Q: The target is the UPF0291 protein TherJR_2372 from Bacillota: MIDRDLIDRINYLAWKKKQEGLTAEEAEEQKKLRDIYLRNIRQQVKASLDALKQAQQGQHKNKEHGHGCNCHHCKN

The starting binder is an antibody Fv: VH: EVQLQQSGAELVKPGASVKISCKASGYTFTDYYMNWVKQSRGKSLEWIGYITPDNGGTNYNQRFKGKATLTVDKSSSTAYIQLNSLTSEDSAVYYCARSERRGSGVMDYWGQGTSVTVSS VL: DIVMTQTTSSLSASLGDRVTISCRASQDIIDLLNWYQQKPDGTVKLLLYYTDLLQSGVPSRFSGSGSGTDYSLTISNLEPEDIATYYCQQVFSSPRTFGGGTKLEIK

Folding the sequences together gives this model.
């Protein structure tokens, strides 16, 4: 799990930009941290979607072969 | 001209306690976290924890809970680490290092280090 | 805890060389990695943060790269003042952990 301190930094830079603007260094940091945070979120979403696909595949596979697996995590 | 000036070297006996100071100047003390880092001879750096000088909040590496206590004196812009129940394994250089209050984890200025030698 | 590994503990190079120092994390740290320089007298300076952002006042011959678990510090055109030990540090999660260091010596 990403450190809460990183999230606090992202929020602070967004707030400061609105209040007084950012220095060139702060703007570069903000861009980098936003890119890092977005990649982290995309990885988490992908992992969640992959888990749902595996649960759906396991549920569908078990229903066809009568294995008794009963996973209700995904409609697809 | 950010400066972190640490107190001098300590030679202490096993079982004793020591308190190291780190005086900050050249910036607003309460705007930055103060970290402490241990370096044993021939070994890597270990992060001990940080203190938030504005409210005294701390975040410790679990390995150092009970060994280290972090405090601040806002009126003198000074951070402290107290090390208790010293053994030879506590012999090391101890650094203070500031990082941005709002969470970057980036230690941009370091003190000069304080050598602690625990002799039996 | 995230283990940071610098497999090369000591490295020798000539003045003017290009030197690369490696750092590996035990898990994905999504570029949340800093580099520090410790001179022989014990003074410590931040070089780079978040993999590739150069700290103010650090010469541009220092650069960083990497992603995921594998990161590198590169020093181009090695100079005498670059004699030091170089440490990586992850800031993805607590406790913030350091690599074992790579000591750089000039032949």
């Amino acid at each position: 799990m990403i450190d809460r301190d990183l999230i606090d930094r992202i929020n602070y830079l967004a707030w400061k930009k609105k209040q007084e603007g950012l220095t060139a260094e702060e703007a570069e940091e903000q861009k980098k941290l936003r890119d890092i945070y977005l990649r982290n979120i995309r990885q988490q979403v992908k992992a969640s979607l992959d888990a749902l696909k595996q649960a759906q595949q396991g549920q569908h596979k078990n229903k066809e072969h009568g294995h008794g697996c009963n996973c209700h995590h995904c409609k697809n | 001209e950010v400066q972190l000036q640490q107190s001098g070297a300590e030679l202490v006996k096993p079982g004793a306690s020591v308190k190291i100071s780190c005086k900050a100047s050249g910036y607003t003390f309460t705007d930055y976290y103060m970290n402490w880092v241990k370096q044993s001879r021939g070994k890597s750096l270990e992060w001990i924890g940080y203190i938030t000088p504005d409210n005294g909040g701390t975040n410790y590496n679990q390995r150092f809970k009970g060994k280290a206590t972090l405090t601040v004196d806002k009126s003198s812009s000074t951070a402290y680490i107290q090390l208790n129940s010293l053994t030879s394994e506590d012999s090391a250089v101890y650094y203070c290092a500031r990082s941005e209050r709002r969470g970057s984890g980036v230690m941009d200025y370091w003190g000069q280090g304080t050598s602690v030698t625990v002799s039996s | 805890d995230i283990v940071m590994t610098q497999t090369t503990s000591s490295l020798s190079a000539s003045l003017g060389d290009r030197v690369t120092i490696s750092c590996r994390a035990s898990q994905d740290i999504i570029d949340l990695l800093n580099w520090y320089q410790q001179k022989p007298d014990g003074t410590v300076k931040l070089l780079l943060y978040y993999t590739d952002l150069l700290q103010s006042g650090v010469p541009s011959r220092f650069s960083g790269s990497g992603s995921g678990t594998d990161y590198s510090l590169t020093i181009s055109n090695l100079e005498p003042e670059d004699i030091a030990t170089y440490y990586c540090q992850q800031v993805f999660s607590s406790p913030r952990t350091f690599g074992g260091g790579t000591k750089l010596e000039i032949k």

Where does it sit on the target?

A: It covers the target's N-terminal loop, M1 to D3, and helical surfaces from D5 to Y12 and from around E28 to Q43. Numbering runs sequentially along each chain. All structures and effects here come from a prediction model and may not match real binding.

Q: Light-chain L32 rests against target I2, L6 and I36. Does L32Y improve predicted binding?

A: No, it makes it worse. The candidate has no reliable pose, but tyrosine may be too large or polar for this hydrophobic patch.

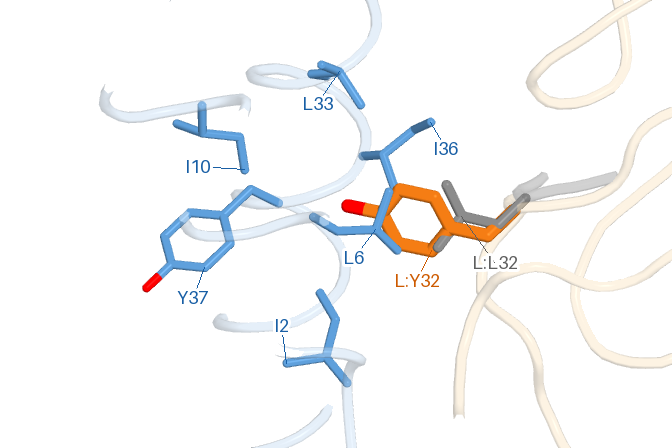
Light-chain L32Y is shown with the old side chain in gray, the new in orange and target residues, including I2, L6 and I36, in blue. Throughout, dashed lines are the polar contacts of just the one model drawn; the text goes by what most predictions agree on, which may be fewer bonds.

Q: Light-chain D31 forms salt bridges with target K32 and R39 and touches I36, while light-chain D52 also pairs with K32. How would you classify D31I with D52G?

A: Predicted binding is greatly decreased, and the pose is uncertain. Removing both acids from a basic patch is the likely cause, though neither edit can be blamed alone.

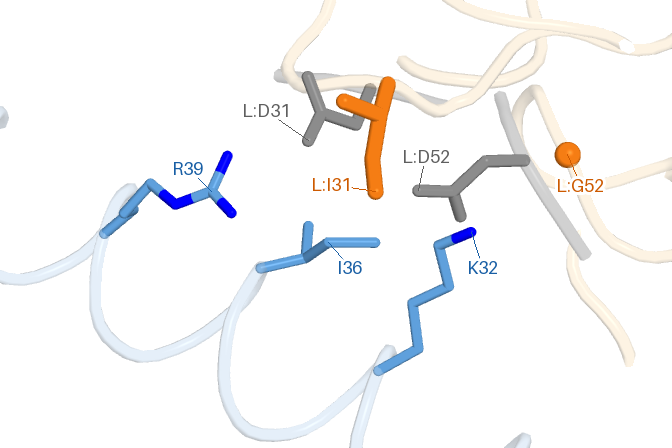
Light-chain D31I and D52G appear with target K32, I36 and R39.

Q: Heavy-chain S104 grazes target E29. What is the net effect of S104V?

A: Essentially none is predicted. Valine meets target D5 and L6, and heavy-chain R101 gains a backbone hydrogen bond to target R9. However, hydrogen bonds to target D5 and Q43 disappear, as does light-chain L32's contact with target I2, so the changes may cancel.

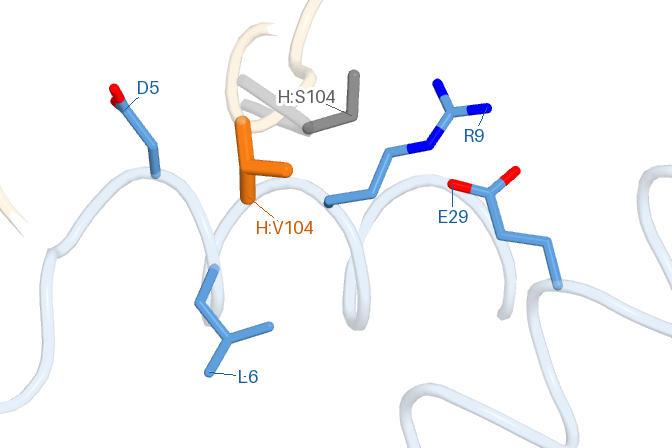
Heavy-chain S104V appears with target D5, L6, R9 and E29.

Q: Heavy-chain R102 lies against target Y12 and shares a backbone hydrogen bond with R9. Does R102V improve binding?

A: No, the prediction is roughly neutral. Valine still touches target Y12, has a backbone hydrogen bond to R9 and adds D8, suggesting that arginine's charge matters little here.

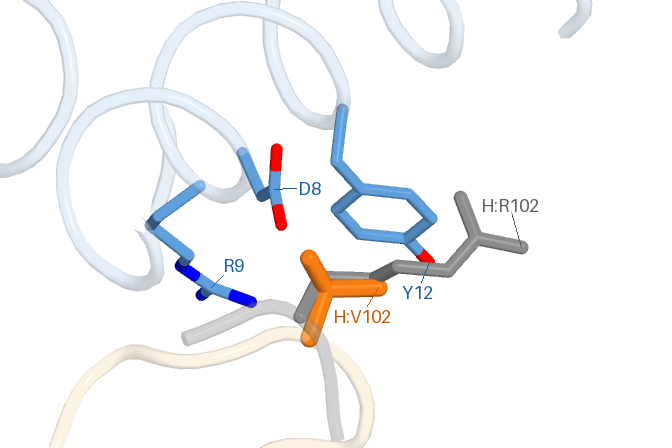
Heavy-chain R102V appears with target D8, R9 and Y12.

Q: Heavy-chain G103 skims target D5, L6 and R9, and light-chain Y50 lies across target E29, K32 and L33. Is binding increased, decreased or unchanged by heavy-chain G103F with light-chain Y50W?

A: It is predicted to decrease sharply, with no dependable pose. Either larger side chain could crowd the interface, but their effects cannot be separated.

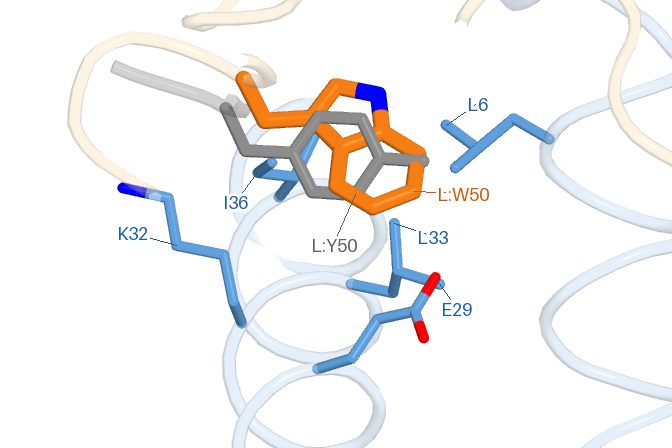
Light-chain Y50W appears with target residues including E29, K32 and L33.

Q: Heavy-chain E100 forms a salt bridge with target R9. What is the net effect of E100K?

A: Expected binding stays about the same. Lysine sits near the like charge of target R9 but pairs with E29, and heavy-chain R101 gains a backbone hydrogen bond to R9. Having target charges of both signs within reach probably cushions the reversal.

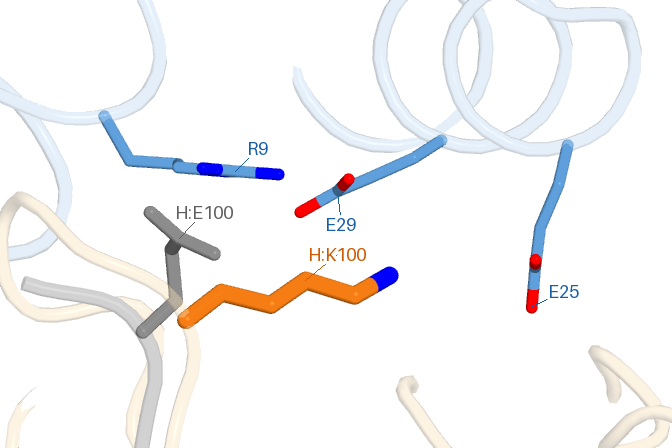
Heavy-chain E100K appears with target R9, E25 and E29.

Q: Neither heavy-chain M107 nor light-chain L33 consistently touches the target. Do M107L and L33V together improve predicted binding?

A: Yes, and this candidate replaces the starting design as the incumbent. The new residues make no steady target contact either, so contacts do not explain the gain. One or both may help settle the binding loops.

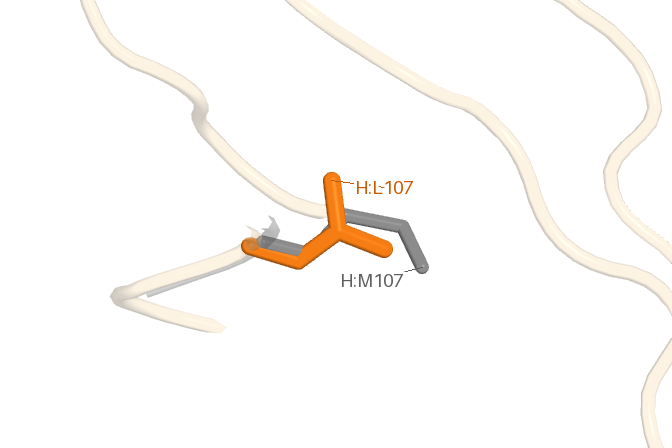
Heavy-chain M107L is shown with no target residue close enough to draw.

Q: Light-chain R96 forms salt bridges with target D3 and D5. How would you classify R96V against the new incumbent?

A: Predicted binding is greatly decreased, and the candidate cannot be placed with confidence. Valine cannot pair with either acid, so the edit probably removes an electrostatic anchor.

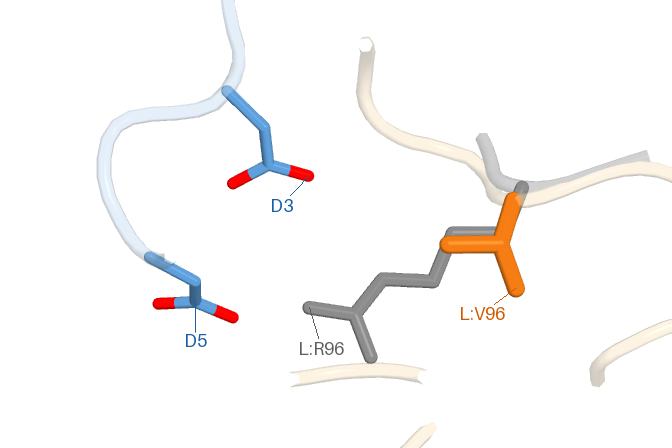
Light-chain R96V is laid onto the earlier design's pose beside target D3 and D5.

Q: Light-chain S93 brushes target M1 and D3. What is the net effect of S93T?

A: No real change is predicted, so serine stays. Threonine hydrogen-bonds to the backbone of target M1, but a bond at the chain's tip may be worth little.

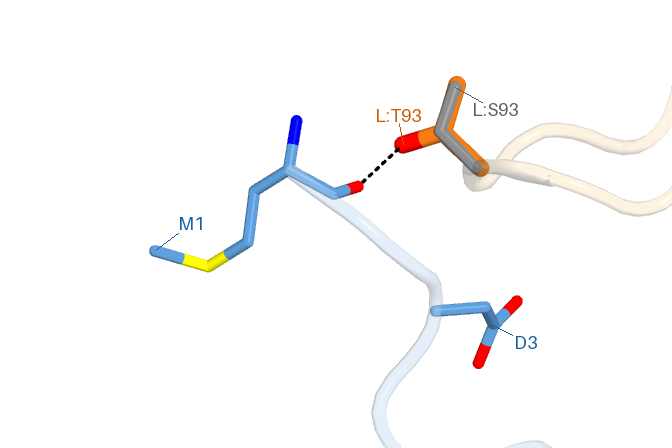
Light-chain S93T appears with target M1 and D3.

Q: Does light-chain S93Y, at that same lightly engaged serine, improve binding?

A: No, it makes predicted binding far worse. Tyrosine leans on target M1, while light-chain F92 trades M1 for target L6 and light-chain D31 loses its salt bridge to target K32. Despite new backbone hydrogen bonds elsewhere, the ring seems to disturb an arrangement that tolerates the smaller threonine.

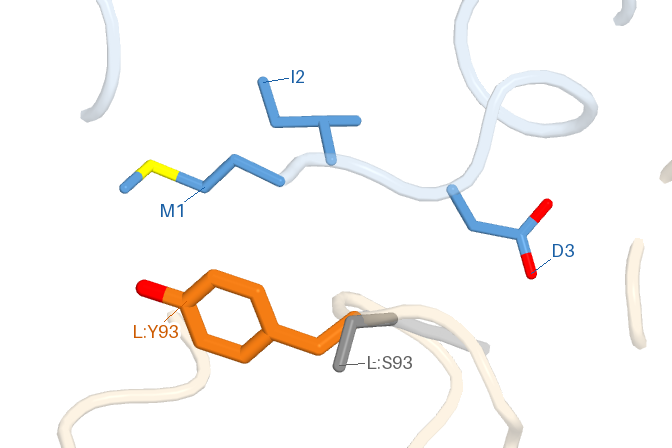
Light-chain S93Y appears with target M1, I2 and D3.

Q: Heavy-chain Y50 touches and hydrogen-bonds to target D5. How would you classify Y50W on this chain?

A: Expected binding is decreased. Tryptophan scarcely reaches target D5. Losing the hydroxyl's hydrogen bond probably outweighs a backbone bond gained between heavy-chain R102 and target R9.

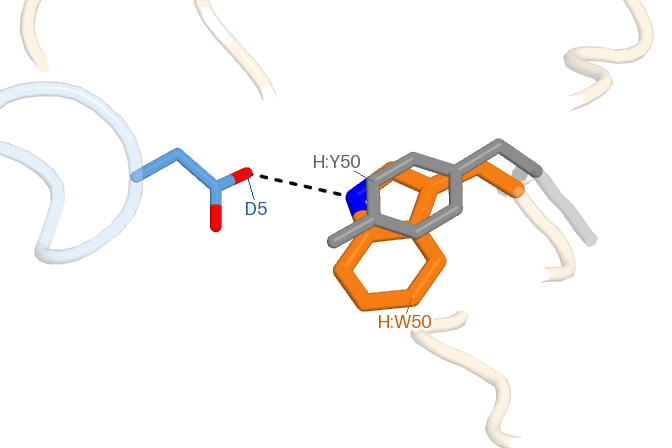
Heavy-chain Y50W appears with target D5.

Q: Light-chain I30 nestles against target I36, R39, N40 and Q43. What is the net effect of I30H?

A: A net loss is predicted. Histidine keeps target N40 and hydrogen-bonds to Q43 but gives up I36 and R39, and light-chain D31 loses its bridge to target K32. Heavy-chain R102 again gains its backbone bond, yet broad nonpolar packing seems more valuable.

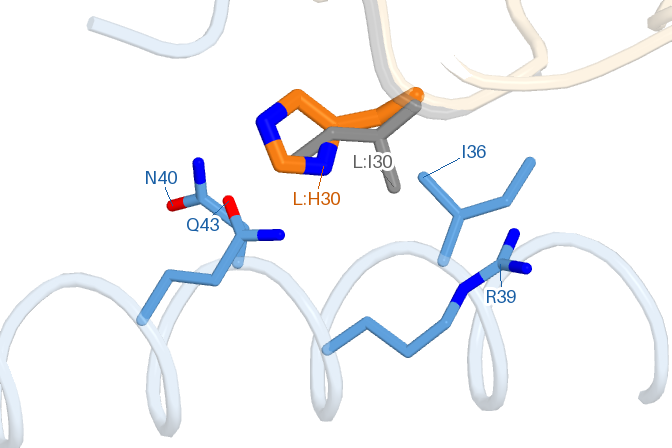
Light-chain I30H appears with target I36, R39, N40 and Q43.

Q: Light-chain F92 covers target M1 and I2 and bonds backbone to backbone with D3. Does F92L improve binding?

A: No, it is predicted to weaken it. Leucine keeps the hydrogen bond and target I2 but loses M1, and light-chain I30 slips off target R39. The broader ring probably covers the N-terminus better.

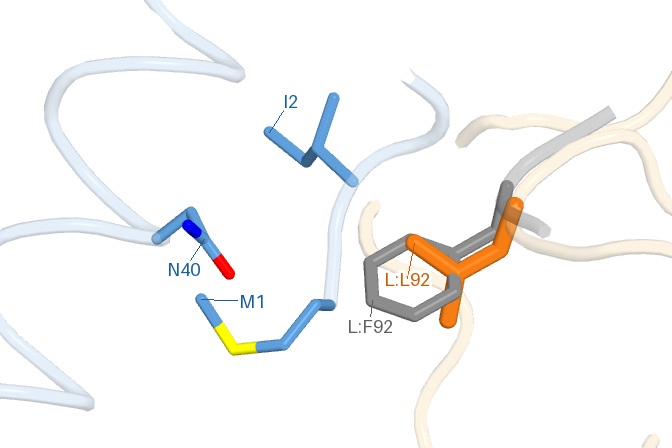
Light-chain F92L appears with target M1, I2 and N40.

Q: Light-chain D28 hydrogen-bonds to target Q43. Does D28P leave binding increased, decreased or unchanged?

A: Decreased, in the prediction. Proline makes no lasting target contact. The lost bond may be responsible, or proline may constrain the loop unfavorably.

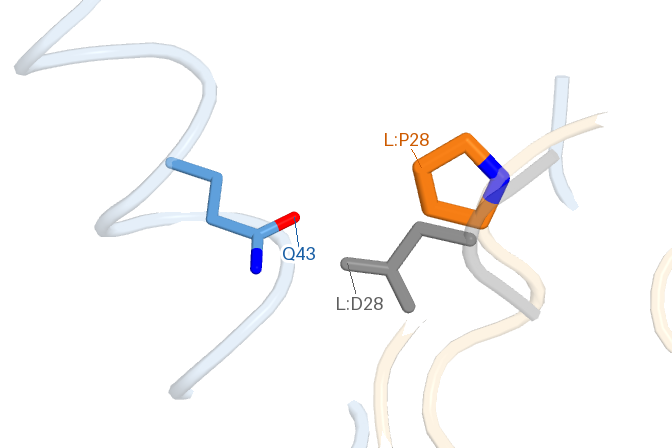
Light-chain D28P appears with target Q43.

Q: In the incumbent, light-chain Y50 hydrogen-bonds to target E29 and lies across E29, K32 and L33. What is the net effect of Y50L?

A: A large loss is predicted, with no trustworthy pose. Leucine lacks both the flat ring and the hydroxyl, which likely suit this partly charged, partly nonpolar surface.

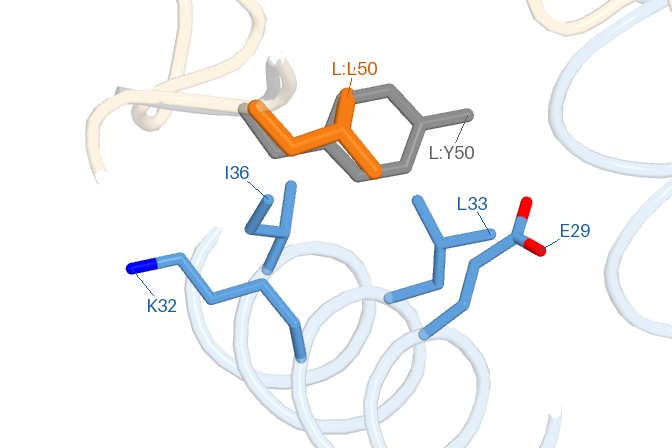
Light-chain Y50L is laid onto the earlier design's pose beside target E29, K32, L33 and I36.

Q: Light-chain V91 only just reaches target D3. Does V91I improve predicted binding?

A: Yes, and the edit joins the incumbent. Isoleucine's contact with target D3 remains marginal, but heavy-chain S104 now settles against target L6. The extra carbon may act indirectly by adjusting how the loops fit together.

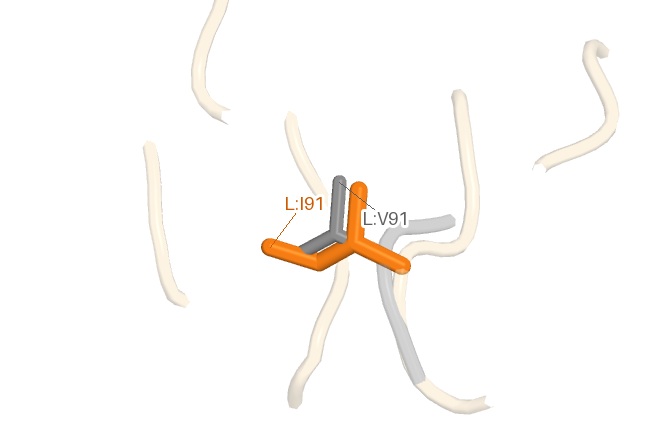
Light-chain V91I is shown with no target residue near enough to include.

Q: Light-chain L53 sits against target E28 and K32. How would you classify L53F?

A: Predicted binding is increased, and the edit is kept. Phenylalanine retains both contacts and adds target E29. Light-chain Y50 gains a backbone hydrogen bond to target K32 and light-chain D28 presses against target Q43, although light-chain L32 loses target I2. The wider ring probably covers more of the helix.

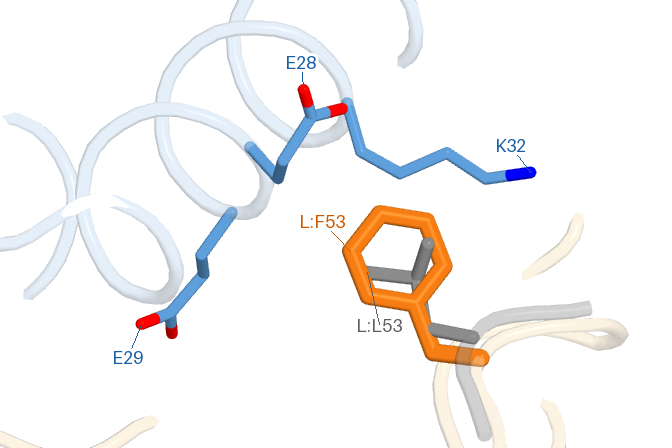
Light-chain L53F appears with target E28, E29 and K32.

Q: Which design comes out best overall?

A: The one carrying heavy-chain M107L and light-chain L33V, V91I and L53F. It is predicted to bind far better than the start, with moderate confidence in its interface.

Its sequence is: VH: EVQLQQSGAELVKPGASVKISCKASGYTFTDYYMNWVKQSRGKSLEWIGYITPDNGGTNYNQRFKGKATLTVDKSSSTAYIQLNSLTSEDSAVYYCARSERRGSGVLDYWGQGTSVTVSS VL: DIVMTQTTSSLSASLGDRVTISCRASQDIIDLVNWYQQKPDGTVKLLLYYTDFLQSGVPSRFSGSGSGTDYSLTISNLEPEDIATYYCQQIFSSPRTFGGGTKLEIK

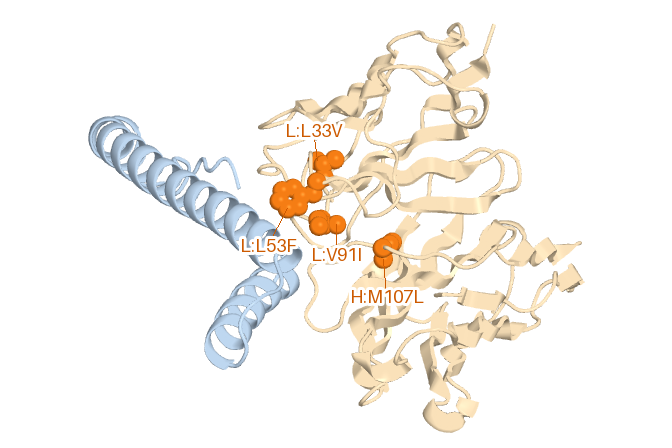
The final complex shows the target in pale blue, the binder in pale orange and side chains that differ from the start as orange spheres.

Q: What does this target want from a binder?

A: The predictions favor an interface carried mainly by the light chain, with complementary charges: light-chain R96 against target D3 and D5, and acids at light-chain 31 and 52 against target R39 and K32.

They also favor aliphatic light-chain I30 and L32 around target I36, and aromatic light-chain F92 over target M1 and I2. Light-chain Y50 and F53 suit the target helix around E29 and K32. Heavy-chain Y50 and light-chain D28 supply hydrogen bonds to target D5 and Q43.

Conservative hydrophobic edits behind the contact surface can help, while heavy-chain 100, 102 and 104 tolerate the edits tried without benefit. The predictions argue against stripping the light chain's salt bridges, replacing light-chain Y50 or F92 with leucine, swapping heavy-chain Y50 for tryptophan, and putting proline at light-chain 28 or bulky polar rings at light-chain 30, 32 or 93.